# Substitutions in a minibinder against SigI

The target is RNA polymerase sigma factor SigI from Mycobacteriaceae.

Target sequence: MAGAAPAAVGVDAAEHRQVTDAFITACANGDLAALASVLDPSVWGVGTVLTDPALRQVNHGRHDVATNLLRYLGPGATVVSAAEPVLLAYDRRRLFAVVVLTIRDGLVLKIEATADPSARTQ

Starting binder: SLEALSAEFVRVLSAWNAAVDEGSPGAKKLAKKLFKKLKRVFKAIAKEPQRQMDEEDAEAVRRGLIPASANN

Folding the sequences together gives this model.
């Protein structure tokens, strides 16, 4: 069977943690280049709005995805890891987004953000 | 637990995306139900840090409410 699962679960966990930490740090620093560097060249992101699923948005490519991520998750937000692959984004103690990462080969391939715009009504 | 809520969120999100992508009338009805569940899980995640803090506070009170006379 050609599709055997990776044998090294602990290595996968450590790799995911390193990539996730780099992602979080780049967001906190507002560092577009650092954020783009942890994204796969074929990365894409999906933004879903909790109050209106019809407002779903899709972005492709390192630069566009990284630019969009910093609009929501840059300085001013607090991004923390919940449990792999889930990150939580807070604005002054209010959860405004749940972010699910898909990591492959040490890079973020897909980002699925679900946002509650009412948590950021300023 | 936050771990359990996170796993549930991922599972429901995946199912919702699949239903939206299918797009049949039955899948659209299912997508509405799944999105309502996704909202519930999101709100539960939002409350989980406060719930954990409240439980820690309650445990501290229980420990402080054990009378010294019960130990004497």
């Amino acid at each position: 069977m050609a599709g055997a699962a990776p044998a090294a679960v602990g290595v996968d966990a450590a790799e995911h943690r390193q990539v996730t930490d780099a992602f979080i740090t780049a967001c906190a620093n507002g560092d577009l280049a650092a954020l783009a560097s942890v994204l796969d060249p074929s990365v894409w992101g999906v933004g879903t709005v909790l109050t209106d699923p019809a407002l779903r948005q899709v972005n492709h490519g390192r630069h566009d995805v990284a630019t969009n991520l910093l609009r929501y998750l840059g300085p001013g937000a607090t991004v923390v890891s919940a449990a792999e692959p889930v990150l939580l984004a807070y604005d002054r103690r209010r959860l405004f987004a749940v972010v699910v990462l898909t990591i492959r080969d040490g890079l973020v391939l897909k980002i699925e953000a679900t946002a509650d715009p009412s948590a950021r009504t300023q | 637990s936050l771990e359990a809520l996170s796993a549930e969120f991922v599972r429901v999100l995946s199912a919702w995306n699949a239903a939206v992508d299918e797009g049949s009338p039955g899948a659209k009805k299912l997508a509405k139900k799944l999105f309502k569940k996704l909202k519930r899980v999101f709100k539960a995640i939002a409350k989980e840090p406060q719930r954990q803090m409240d439980e820690e506070d309650a445990e501290a009170v229980r420990r402080g409410l054990i009378p010294a006379s019960a130990n004497n």

All structures and outcomes here are model predictions, and none has been checked by experiment.

## Step 1: F9P+L38E

The predicted effect of F9P+L38E on binding, judged against the parent sequence, is a large reduction. Binder F9, in helix 1, lies against target V98, V100 and T114, whereas proline reaches only V98 and tends to distort helices. In helix 2, E38 hydrogen-bonds to target T114, which L38 only grazes. Either substitution could be responsible, and neither is kept.

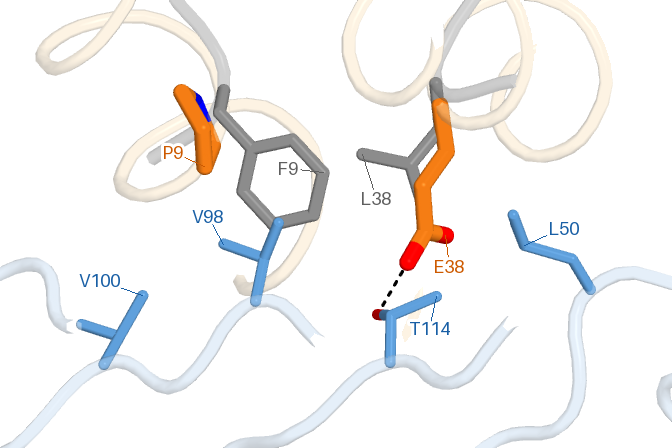
F9P+L38E near target L50, V98, V100 and T114, with old side chains gray, new ones orange and target residues blue. Here and below, any dashes link polar atoms that lie close in one sampled model; a bond that most other predictions lack is treated as absent in the text.

## Step 2: W16N

The W16N variant is predicted to bind about as tightly as the parent sequence. The tryptophan in helix 1 covers target T48, P53 and R56, while asparagine makes no lasting contact. The contacts don't explain why this costs so little. W16 stays.

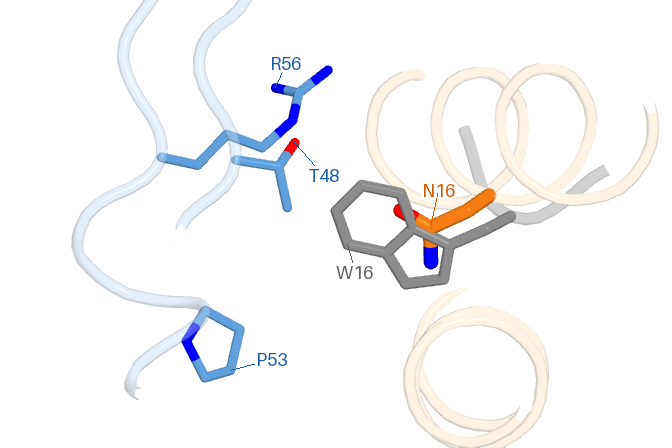
W16N beside target T48, P53 and R56.

## Step 3: L2W+F42L

Carrying L2W+F42L, the binder is expected to attach far less firmly. In the parent sequence, L2 touches target A82 and L88, and F42 in helix 2 sits among target L50, L95, A97, V98, T114 and D116. The variant cannot be placed reliably, so its contacts are unknown. A bulky tryptophan or the missing ring could be the cause, and both substitutions are dropped.

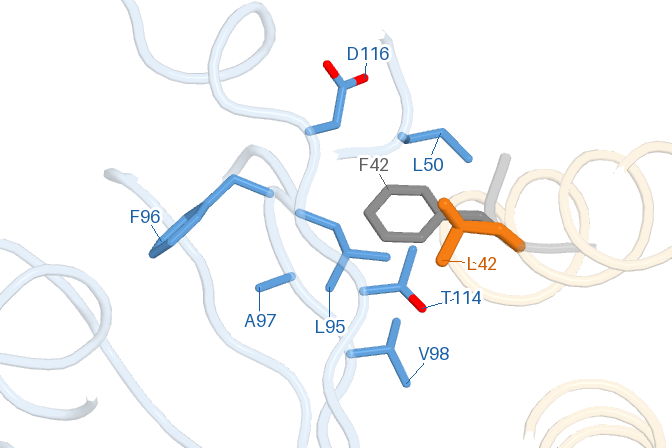
F42L among target L50, L95, F96, A97, V98, T114 and D116.

## Step 4: L2F+N17D

The computed effect of L2F+N17D is roughly neutral. Binder F2 keeps target L88 but loses A82. In helix 1, N17 hydrogen-bonds to target R56 and E112, whereas D17 forms a salt bridge with R56 and brings a like charge near E112. Attraction and repulsion may cancel. Neither substitution is kept.

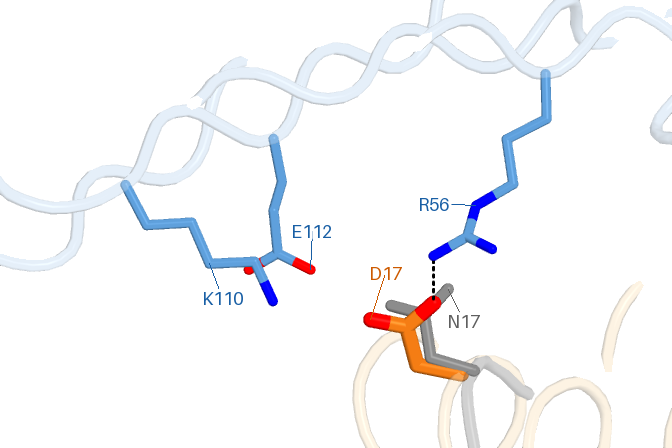
N17D with target R56, K110 and E112.

## Step 5: L13N

The complex with the L13N variant is predicted to be tighter than with the parent sequence. Leucine in helix 1 rests against the charged target E112, and asparagine hydrogen-bonds to it instead, while binder N17 gives up its own bond to E112. An amide probably suits that carboxylate better than a hydrocarbon does. L13N joins the parent sequence.

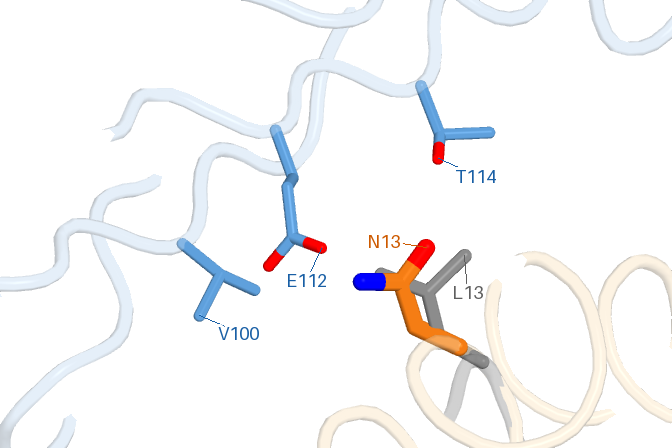
L13N near target V100, E112 and T114.

## Step 6: D21H+I45M

With D21H+I45M, the binder should attach less firmly, according to the prediction. Histidine loses the salt bridge from binder D21, in helix 1, to target R56. In helix 2, methionine trades the I45 contacts with target L88 and L95 for one with V98. Either loss could matter, and the pair is discarded.

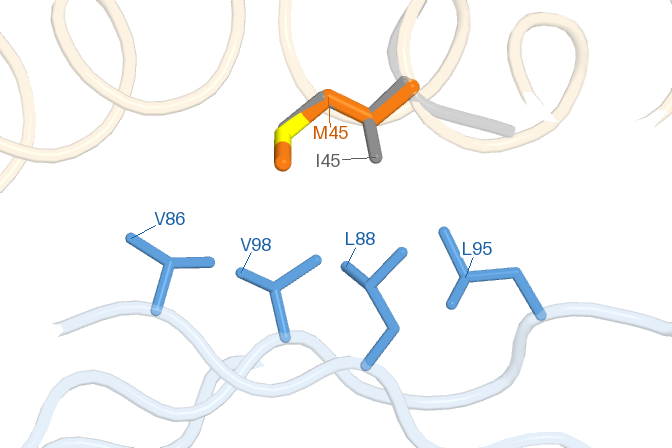
I45M near target V86, L88, L95 and V98.

## Step 7: K39R

K39R has a roughly neutral effect on modelled binding. Both side chains lie against target L50 from helix 2, presumably using their aliphatic stems, so the charged tip makes little difference. K39 stays.

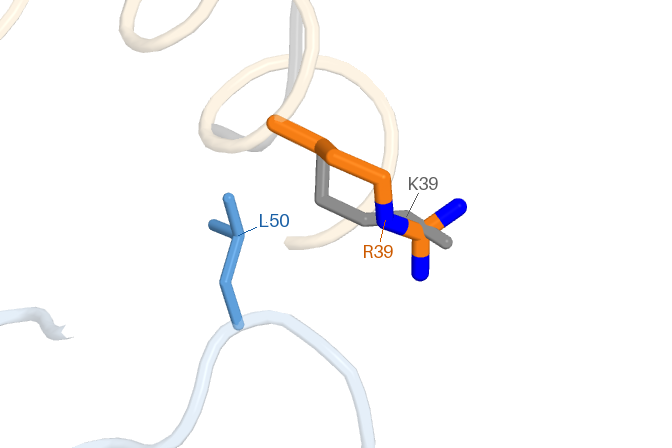
K39R beside target L50.

## Step 8: A46L

The A46L variant is predicted to bind less tightly than the parent sequence. Leucine touches target L95 just as alanine does, but the neighboring binder residue I45 loses its contact with L95. This suggests limited room at this point on helix 2, and A46 stays.

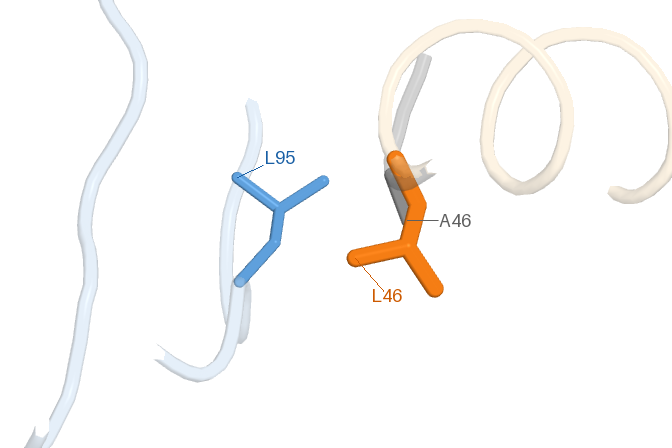
A46L beside target L95.

## Step 9: S6L+E55A

Carrying S6L+E55A, the binder is expected to attach more firmly. Binder S6, in helix 1, touches target V86, and leucine reaches both V86 and A82. Position 55 in helix 2 has no persistent contact either way. Binder W16 gains a hydrogen bond to target T48, while binder L2 loses target A82 and L88, and binder I45 loses L88.

Better coverage of a nonpolar patch by L6 is a plausible explanation, but the two substitutions are not tested separately. Both enter the parent sequence.

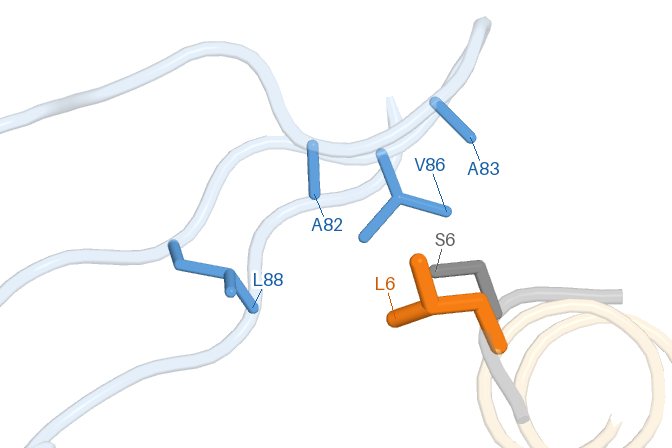
S6L near target A82, A83, V86 and L88.

## Step 10: N13L

The predicted effect of N13L, judged against the new parent sequence, is a reduction in binding. The hydrogen bond to target E112 reverts to a simple contact, and binder F9 loses target V100. This mirrors step 5 and supports a preference for the polar side chain. N13 stays.

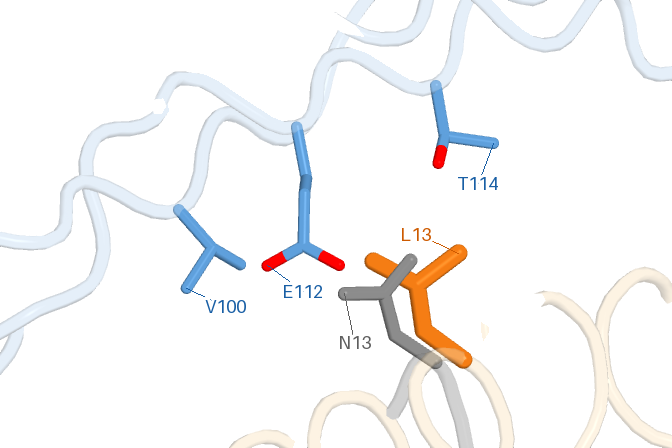
N13L near target V100, E112 and T114.

## Step 11: D57N

The D57N variant binds about as tightly as the parent sequence in the model. Neither side chain at this helix 2 position holds a contact with the target, so removing the charge apparently matters little here. D57 stays.

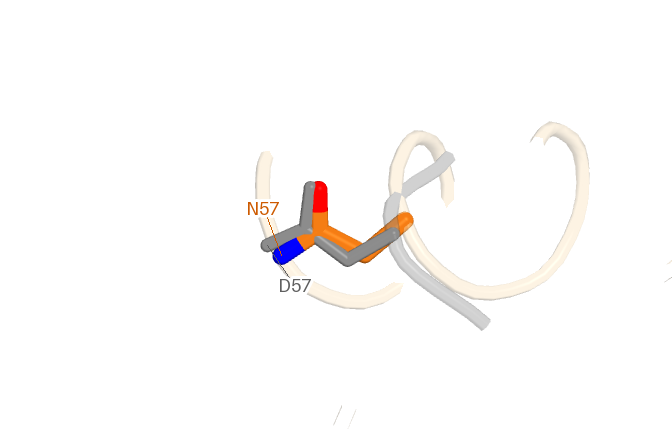
D57N, with the old binder laid onto the new pose and no target residue close enough to draw.

## Step 12: N17E

With N17E, the binder is predicted to attach less firmly. Glutamate swaps the hydrogen bond to target R56 for a salt bridge with target K110, and sits near the like-charged E112. Binder W16 loses its bond to target T48 and its contact with P53, and binder V20 loses R56. New contacts from binder L6 to target A83 and binder I45 to target L88 do not compensate.

Aspartate in step 4 also lies near E112 but holds on to R56, so the trouble may be the longer side chain leaving R56 and unsettling its neighbors. N17 stays.

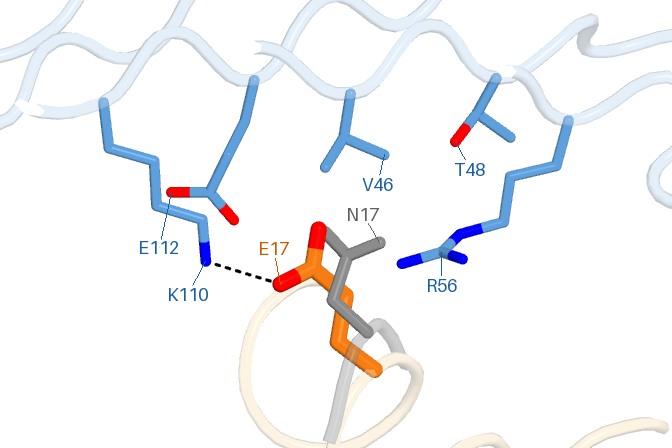
N17E with target V46, T48, R56, K110 and E112.

## Step 13: W16Y

The computed effect of W16Y on binding is about neutral. Tyrosine only brushes target T48, P53 and R56 and lacks the hydrogen bond to T48, while binder L38 settles against target T114. Together with step 2, this suggests a tolerant position despite the broad footprint of tryptophan. W16 stays.

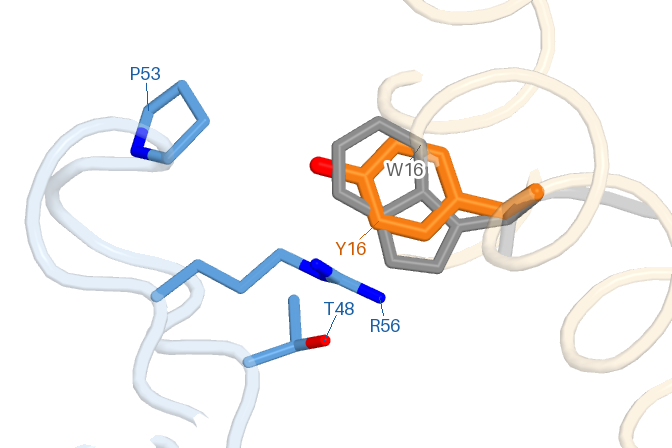
W16Y beside target T48, P53 and R56.

## Step 14: L38D

The complex with the L38D variant is predicted to be much weaker than with the parent sequence. Leucine lightly touches target T48 and T114, aspartate only T114, and binder N13 moves its hydrogen bond from target E112 to T114.

These small shifts hardly explain so large a loss. A partly buried charge may be costly, or the leucine may support the binder's own fold. Either idea also fits L38E in step 1, although F9P confounds that result. L38 stays.

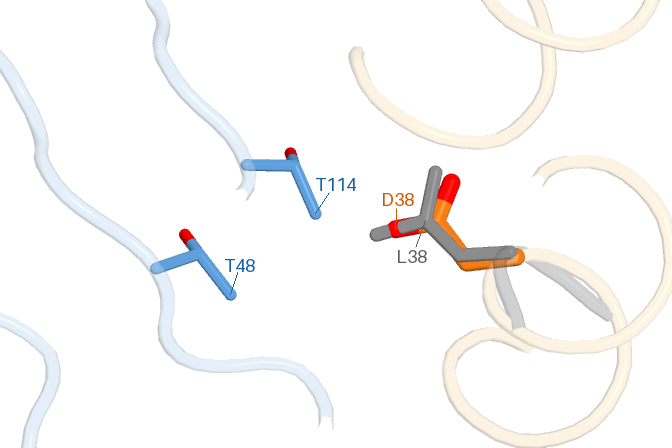
L38D near target T48 and T114.

## Step 15: P49V

Carrying P49V, the binder is expected to attach more firmly. Proline in helix 2 just reaches target Y90, while valine sits against both Y90 and L95. Binder M53 gains contact with target R93, though binder L6 loses target A82 and binder I45 loses L95. Valine probably covers this hydrophobic patch better, and removing proline may also regularize the helix. P49V joins the parent sequence.

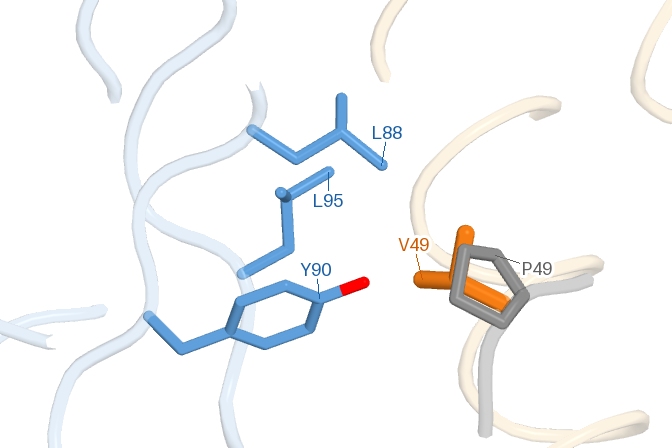
P49V near target L88, Y90 and L95.

## Step 16: D57E

The effect of D57E on predicted binding is roughly neutral. In the current parent sequence, binder D57 forms a salt bridge with target R93, and glutamate preserves it. Binder D54 adds a bridge to the same arginine without clear benefit, perhaps because such pairs compete with water. D57 stays.

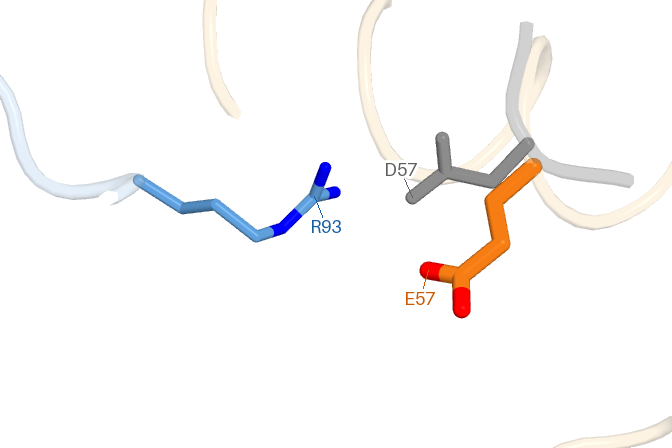
D57E beside target R93.

## Step 17: F42H

The F42H variant is predicted to bind about as tightly as the parent sequence. Histidine keeps target L50, A97, V98 and T114, loses F96 and D116, and adds A115 and a hydrogen bond to T114. Binder V10 gains target V100, while binder N13 loses its bond to E112. Another flat ring seems able to fill this site, with gains offsetting losses. F42 stays.

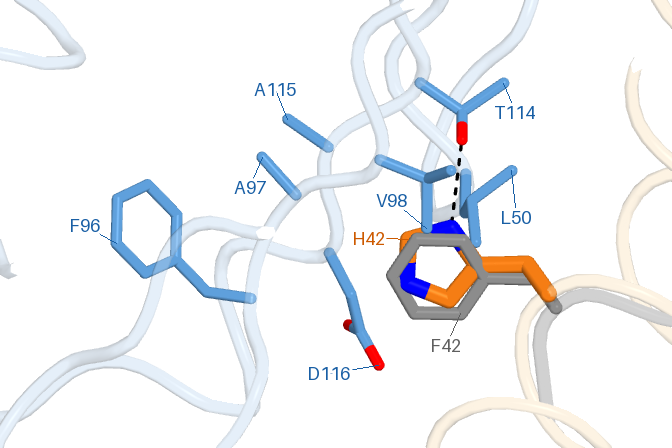
F42H among target L50, F96, A97, V98, T114, A115 and D116.

## The resulting design

The best design carries S6L+L13N+P49V+E55A. It is predicted to bind far better than the starting binder, and its interface is modelled with confidence.

Final sequence: SLEALLAEFVRVNSAWNAAVDEGSPGAKKLAKKLFKKLKRVFKAIAKEVQRQMDAEDAEAVRRGLIPASANN

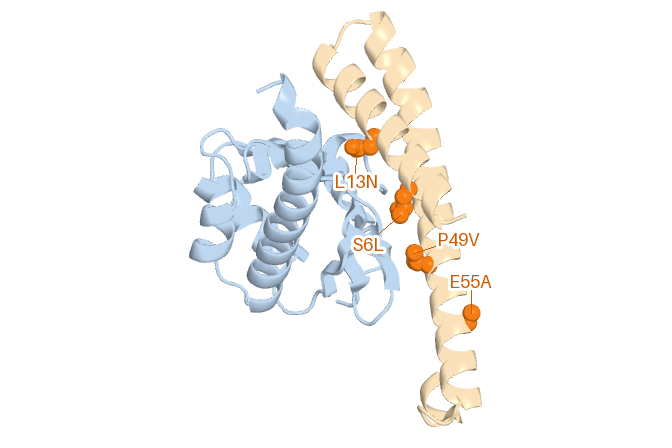
The final complex, with the target pale blue, the binder pale orange and side chains that differ from the start as orange spheres.

## What the predictions favor against SigI

The predictions favor nonpolar side chains over the target's strands. Binder F9 covers target V98, V100 and T114, and binder position 42 takes a ring, phenylalanine or histidine, beside target L50, A97 and V98. Binder L6 meets target V86, although its benefit is seen only alongside E55A. Around target Y90 and L95, the preferred binder residues are valine at 49 and a small alanine at 46.

The charged target residues call for polar partners: binder N13 for E112, binder N17 and D21 for R56, and either acid at binder position 57 for R93. Binder positions 16 and 39 touch the target but tolerate the replacements tried.

The clearest things to avoid are an acid at binder position 38, glutamate at 17, and leucine at 13 or 46. F9P+L38E, L2W+F42L and D21H+I45M are disfavored as pairs, with each member's share unresolved.